Interviewer: The target is an antibiotic biosynthesis monooxygenase from Actinomycetota.

Target sequence: MFAVARFTTASISPWSEDELRRHARRALELLAGRPGYLSGRFGVATDQDFDRAGGSIPNSVYALLTEWENVGSYRRALSGFEIKMEVVPLLSRALDEPGGFEEIALTAESD

Starting minibinder: GDEEIRQRLKREEAFLARVLRKGSVSDADMARALQGADWIRENREAITRLMATDPDVHAHFERWQAAFVRVVALYKKQQRERRRQ

Designer: All structures and binding effects here are computed, and would need confirming by experiment.

Interviewer: In helix 2 of the binder, R41 lies against the target's H23 and forms a salt bridge with its E86. Does R41V improve binding, or is it a liability?

Designer: It greatly improves predicted binding and becomes the working design. Valine only grazes target H23, M85 and E86. Binder T48 gains contact with target F81 while binder H58 loses it, and binder F68 reaches target P89. A compact side chain may let the helices settle better, outweighing the lost salt bridge.

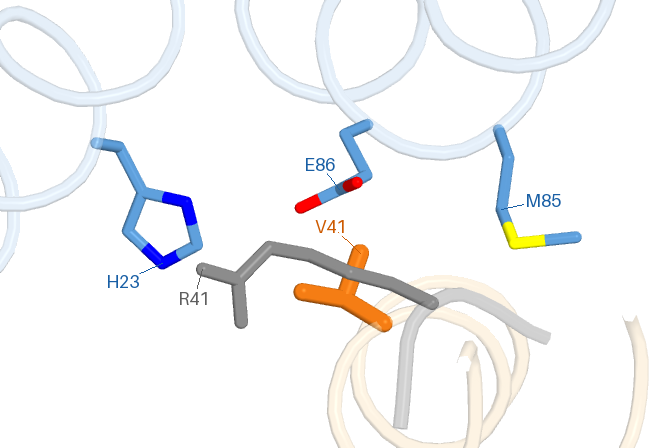
R41V, with the old side chain gray, the new one orange, and target H23, M85 and E86 blue. Dashes in these pictures mark polar contacts in a single prediction; the text counts only contacts that most of the models share.

Interviewer: Binder A37 touches target P89. In helix 3, Q65 meets target K84, K76 hydrogen-bonds to the target backbone at S92 and A94, and R80 pairs with target D96. Is combining A37I, Q65Y, K76A and R80W favourable or unfavourable?

Designer: Strongly unfavourable in the prediction, with no reliable placement of the binder. Removing two positive charges beside target D96 could contribute, but no swap is isolated.

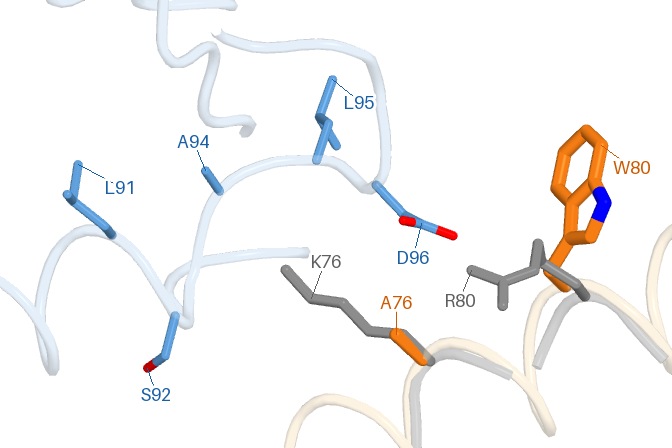
K76A and R80W overlaid on the earlier design's pose, near target S92, A94 and D96.

Interviewer: Binder A37 and F68 both touch target P89, and F68 also meets target S92. Is A37L with F68L worth pursuing?

Designer: No, it is predicted to bind far worse, and its pose is uncertain. Leucine might crowd the proline from position 37, or cover less surface than the ring at 68.

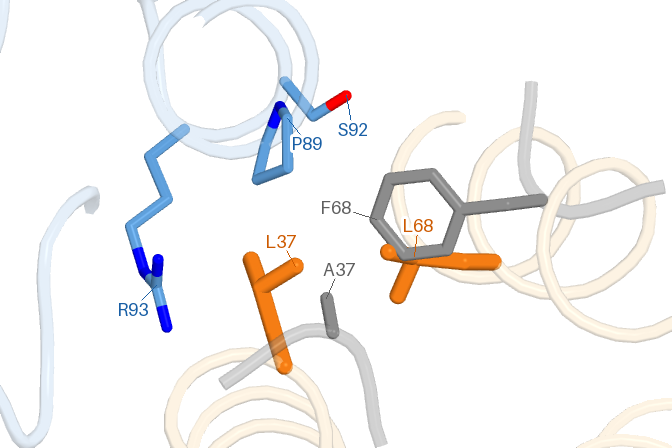
F68L and A37L beside target P89, S92 and R93.

Interviewer: Assume R80K is introduced, at the salt bridge to target D96. Is binding predicted to drop?

Designer: Yes, predicted to drop sharply. Lysine keeps the salt bridge and rests against that aspartate, so the contacts don't explain the loss.

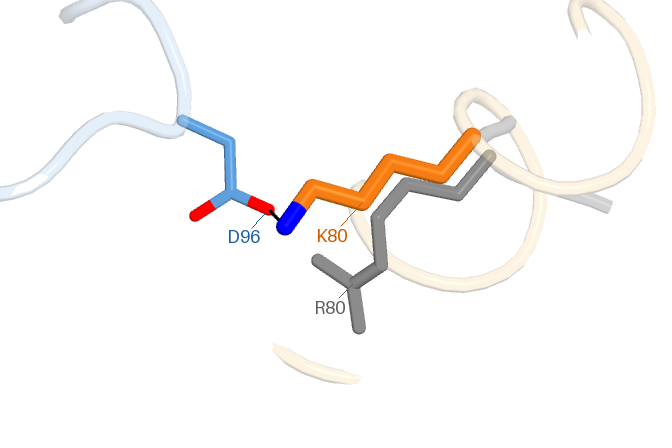
R80K beside target D96.

Interviewer: Binder M30 has no consistent target contact, and Q65 leans on target K84. Do M30L and Q65A help or hurt?

Designer: They improve predicted binding, and both join the working design. Alanine still touches target K84, and leucine makes no lasting contact. Nothing there explains the gain or says which swap supplies it.

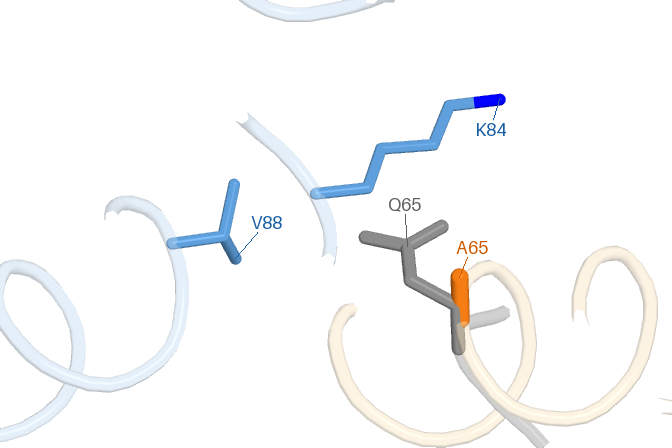
Q65A near target K84 and V88.

Interviewer: Binder I40 rests on target M85, and R80 pairs with target D96. State whether I40W with R80L is favourable or unfavourable.

Designer: Very unfavourable, as modelled, with no dependable bound arrangement. Tryptophan may be too bulky beside the methionine, and leucine cannot form a salt bridge. Either could be responsible.

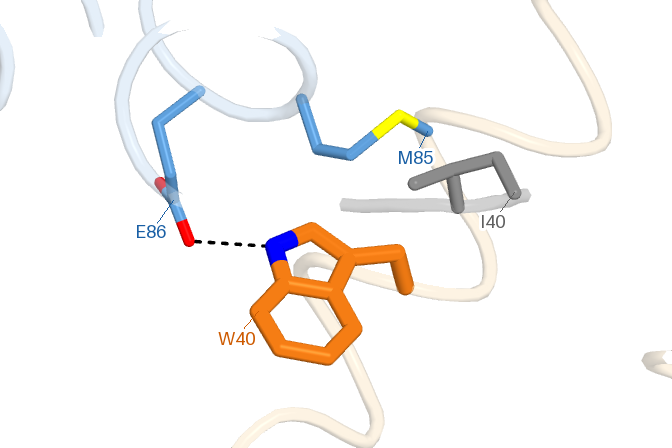
I40W beside target M85 and E86.

Interviewer: Is I40V, at that same methionine contact, worth pursuing together with A65S, where alanine touches target K84?

Designer: Not for binding; the prediction is about unchanged, and the working design stays. Both contacts persist, suggesting room for a slightly smaller hydrophobic residue at 40 and a small polar one at 65.

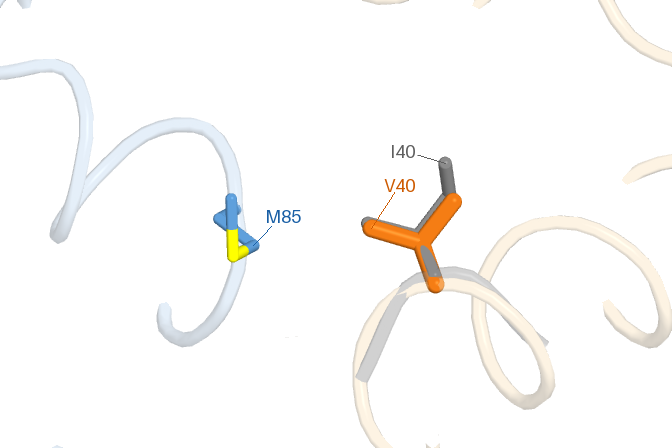
I40V beside target M85.

Interviewer: Binder R44 lies against target M85 and forms a salt bridge with target E86, though it is near the target's positive R26. With R44F, is binding expected to fall?

Designer: Yes, a large fall is predicted, and the pose is unresolved. Phenylalanine removes the possible repulsion along with the salt bridge, so pairing with the glutamate probably matters more.

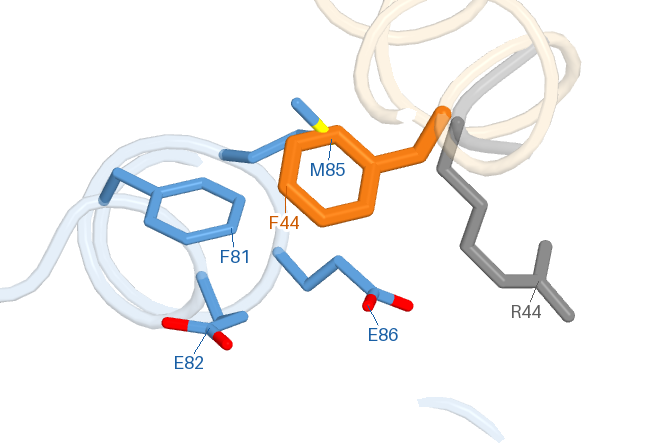
R44F overlaid on the earlier design's pose, near target F81, E82, M85 and E86.

Interviewer: Binder D38 forms a salt bridge with target R93, while binder F61 nestles among target F81, K84 and M85. Are D38L and F61Y an improvement or a liability?

Designer: A serious predicted liability, with no trustworthy pose. Leucine gives up a charge pair, and tyrosine may push a hydroxyl into a largely nonpolar patch. Their effects can't be separated.

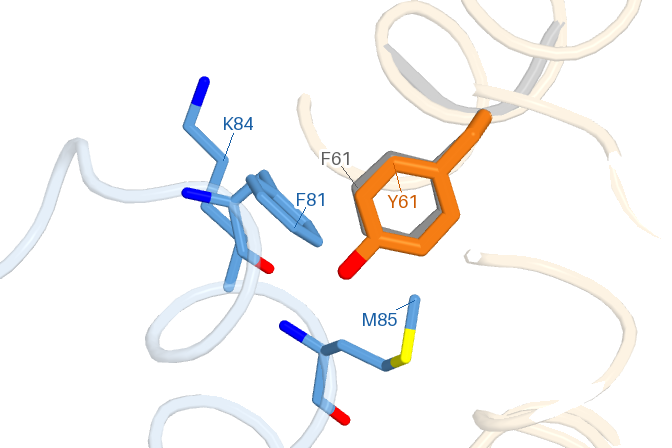
F61Y overlaid on the earlier design's pose, among target F81, K84 and M85.

Interviewer: Near that same F61, binder W64 only brushes target K84. Is F61Q with W64Q favourable or unfavourable?

Designer: The computed effect is strongly unfavourable. Q61 keeps only target F81, and Q64 has no stable contact. Binder R44 and I47 lose target M85, and binder T48 loses target F81. Binder E62 and A65 now touch that phenylalanine, and binder D38 touches target W15. Losing the rings seems to shift the packing broadly.

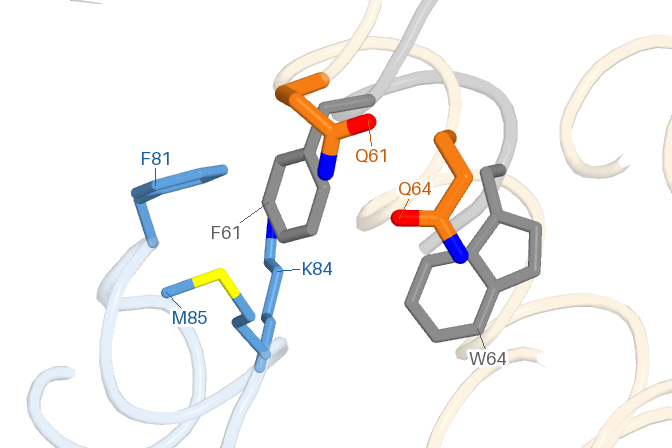
F61Q and W64Q near target F81, K84 and M85.

Interviewer: Is F61Q worth pursuing with F68T instead? In the working design, F68 covers target V88, P89 and S92.

Designer: No, predicted binding is far worse. Threonine retains only target V88, and glutamine only target F81. Binder R44, I47 and T48 lose the same contacts as before, while binder D38, V41 and E62 pick up target W15, H23 and F81, respectively. The repeated pattern points to F61Q, although neither design isolates it.

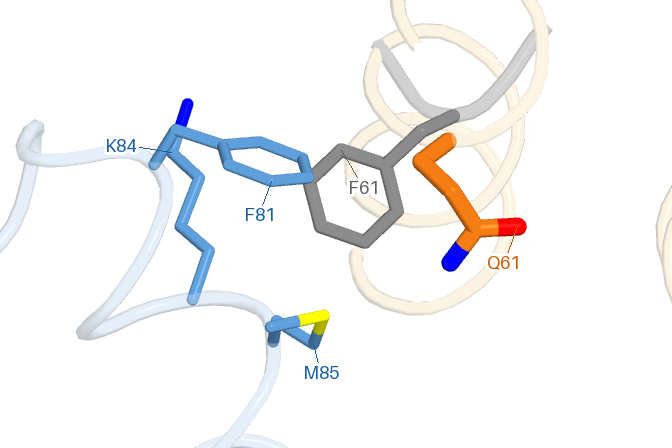
F61Q beside target F81, K84 and M85.

Interviewer: Binder L34 touches target R93, M51 touches target F81, A65 touches target K84, and E42 has no regular partner. Assume L34F, E42A, M51A and A65Q are introduced. Is binding predicted to drop?

Designer: No, it's predicted to rise, and all four enter the working design, restoring Q65. F34 spans target S92 and R93. Binder A51 and Q65 keep their positions' contacts, A42 still has none, and binder H58 regains target F81. An aromatic face suits arginine's flat end, and a smaller residue at 51 may make room, but the gain belongs to the group.

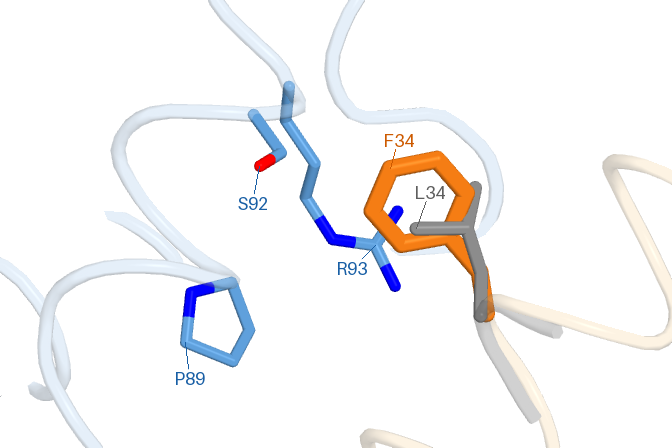
L34F near target P89, S92 and R93.

Interviewer: Binder A14, W39 and W64 now lack steady contact with the target, while Q65 meets target K84. Do A14E, W39Y, W64F and Q65A improve binding or harm it?

Designer: Neither; the set is predicted to be neutral and isn't kept. The first three stay off the interface, alanine still meets the lysine, and binder K76 loses its hydrogen bond to target A94. Alanine at 65 seems to offer no consistent advantage.

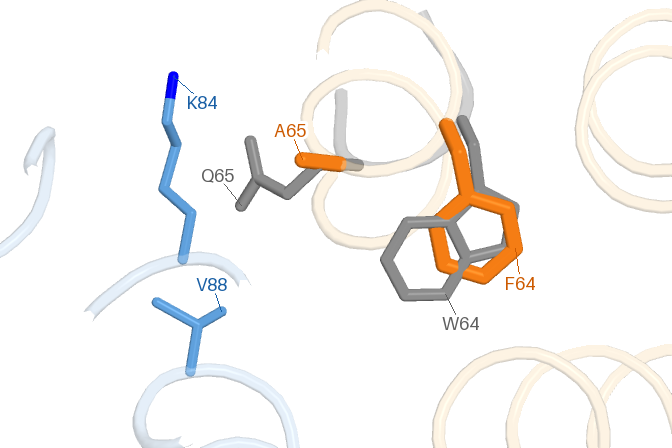
Q65A and W64F near target K84 and V88.

Interviewer: Binder E62 forms a salt bridge with target K84. State whether E62Q is favourable or unfavourable.

Designer: Neither; it looks neutral in the prediction, so E62 stays. Glutamine hydrogen-bonds to the same lysine, suggesting that an uncharged polar partner is enough.

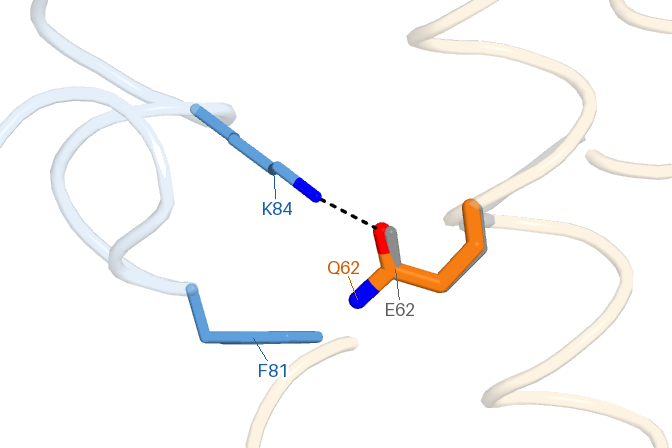
E62Q beside target F81 and K84.

Interviewer: Binder T48 sits against target F81. Is T48M worth pursuing?

Designer: Not for predicted binding, which hardly moves, so T48 stays. Methionine reaches target E82 and M85 as well as F81. The cost of ordering a flexible chain may offset the wider contact.

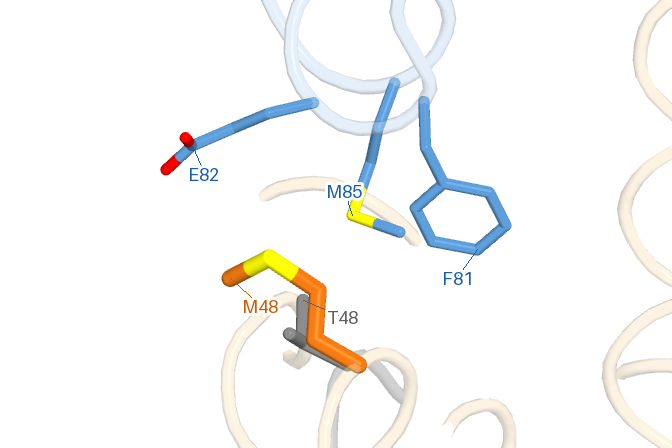
T48M beside target F81, E82 and M85.

Interviewer: Binder F34 covers target S92 and R93, and F61 sits among target F81, K84 and M85. Binder V41 skims target H23, M85 and E86, as binder V69 does target V88. Given F34E, V41N, F61E and V69M, is binding expected to drop?

Designer: Yes, it's expected to drop steeply, and no convincing pose emerges. Replacing two packing rings with charges that are costly to bury is a plausible cause, though the other swaps may contribute.

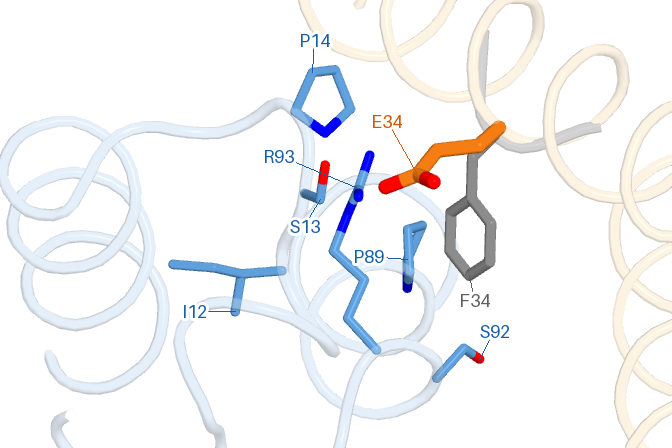
F34E overlaid on the earlier design's pose, near target P89, S92 and R93.

Interviewer: Binder E62 and Q65 meet target K84, F68 meets target P89 and S92, and K76 bonds to the target backbone and touches its D96. Are E62Q, Q65I, F68Y and K76H a help or a liability?

Designer: Neither, as modelled, so none is kept. Q62 hydrogen-bonds to target K84, I65 adds target V88, and Y68 hydrogen-bonds to target S92 but leaves the proline. H76 keeps target D96 without the backbone bonds, and binder F34 loses target S92. Gains and losses may cancel.

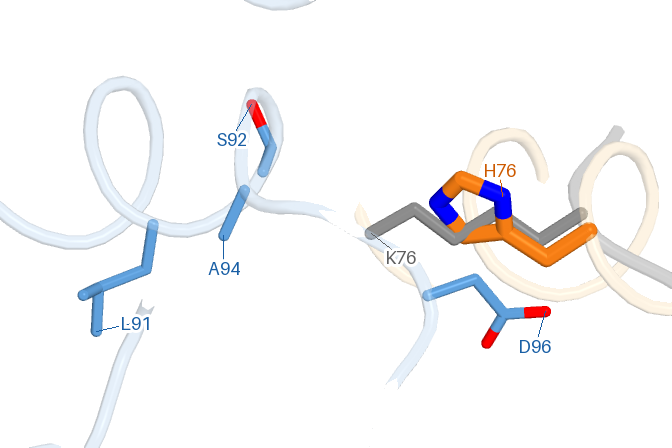
K76H near target S92, A94 and D96.

Interviewer: Starting from those same contacts of binder Q65 and K76, is Q65Y with K76R favourable or unfavourable?

Designer: It is predicted to be about neutral, and the working design stands. Tyrosine touches target K84 and V88, and binder D38 gains target W15. Arginine preserves the backbone bonds and the contact with target D96, so it appears able to stand in for lysine here.

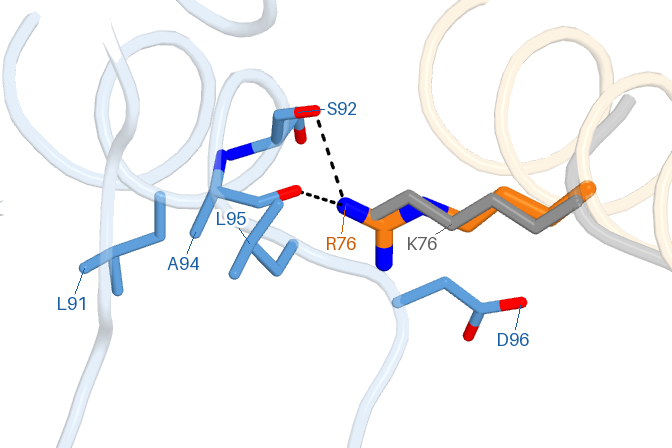
K76R near target S92, A94 and D96.

Interviewer: Binder D38 and R44 pair with target R93 and E86, F61 occupies the patch around target M85, and binder R83 just reaches target D96. Is a design with D38F, R44K, F61L and R83H worth pursuing?

Designer: No, its computed binding is far worse, and its placement is too uncertain to read contacts. Losing the charge at 38 and the ring at 61 could both hurt. Whether lysine can serve at 44 remains open.

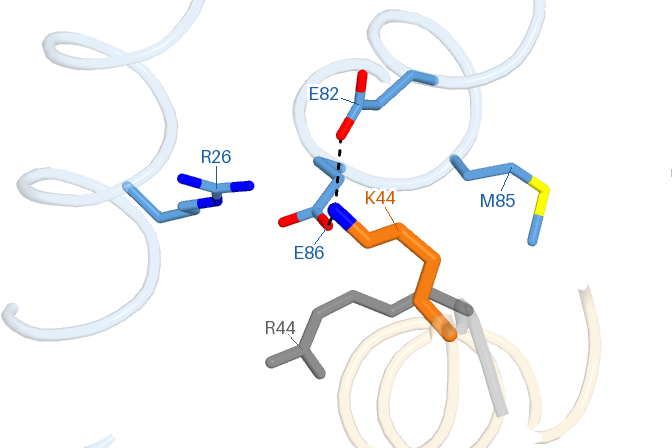
R44K near target R26, E82, M85 and E86.

Interviewer: Which design comes out best overall?

Designer: The one carrying M30L, L34F, R41V, E42A and M51A. It is predicted to bind far better than the start, with a confidently modelled interface.

Its sequence: GDEEIRQRLKREEAFLARVLRKGSVSDADLARAFQGADWIVANREAITRLAATDPDVHAHFERWQAAFVRVVALYKKQQRERRRQ

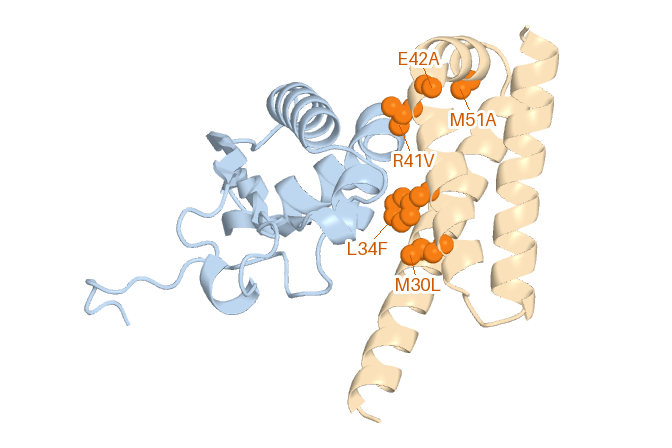
The whole final complex, with the target pale blue, the binder pale orange and side chains that differ from the start as orange spheres.

Interviewer: What does this target want from a binder?

Designer: The predictions favor nonpolar packing from helices 2 and 3 around target F81 and M85. Binder F61 is central, supported by I40, I47, T48, A51 and H58. At binder position 41, compact valine does much better than arginine, the only gain traced to a single swap. Along target P89, S92 and R93, the favored design places a small A37, aromatic F34 and F68, and V72.

Around that packing, the predictions favor keeping binder D38, R44 and R80 opposite target R93, E86 and D96, respectively. Lysine or arginine at binder position 76 reaches the target backbone, position 62 accepts glutamate or glutamine, and 65 tolerates varied side chains.

They argue directly against R44F and even the conservative R80K. Every design that replaces F61 or enlarges A37 or I40 also fares far worse, though always alongside other swaps, so those warnings are less certain. Extra contacts alone, as with T48M, need not improve predicted binding.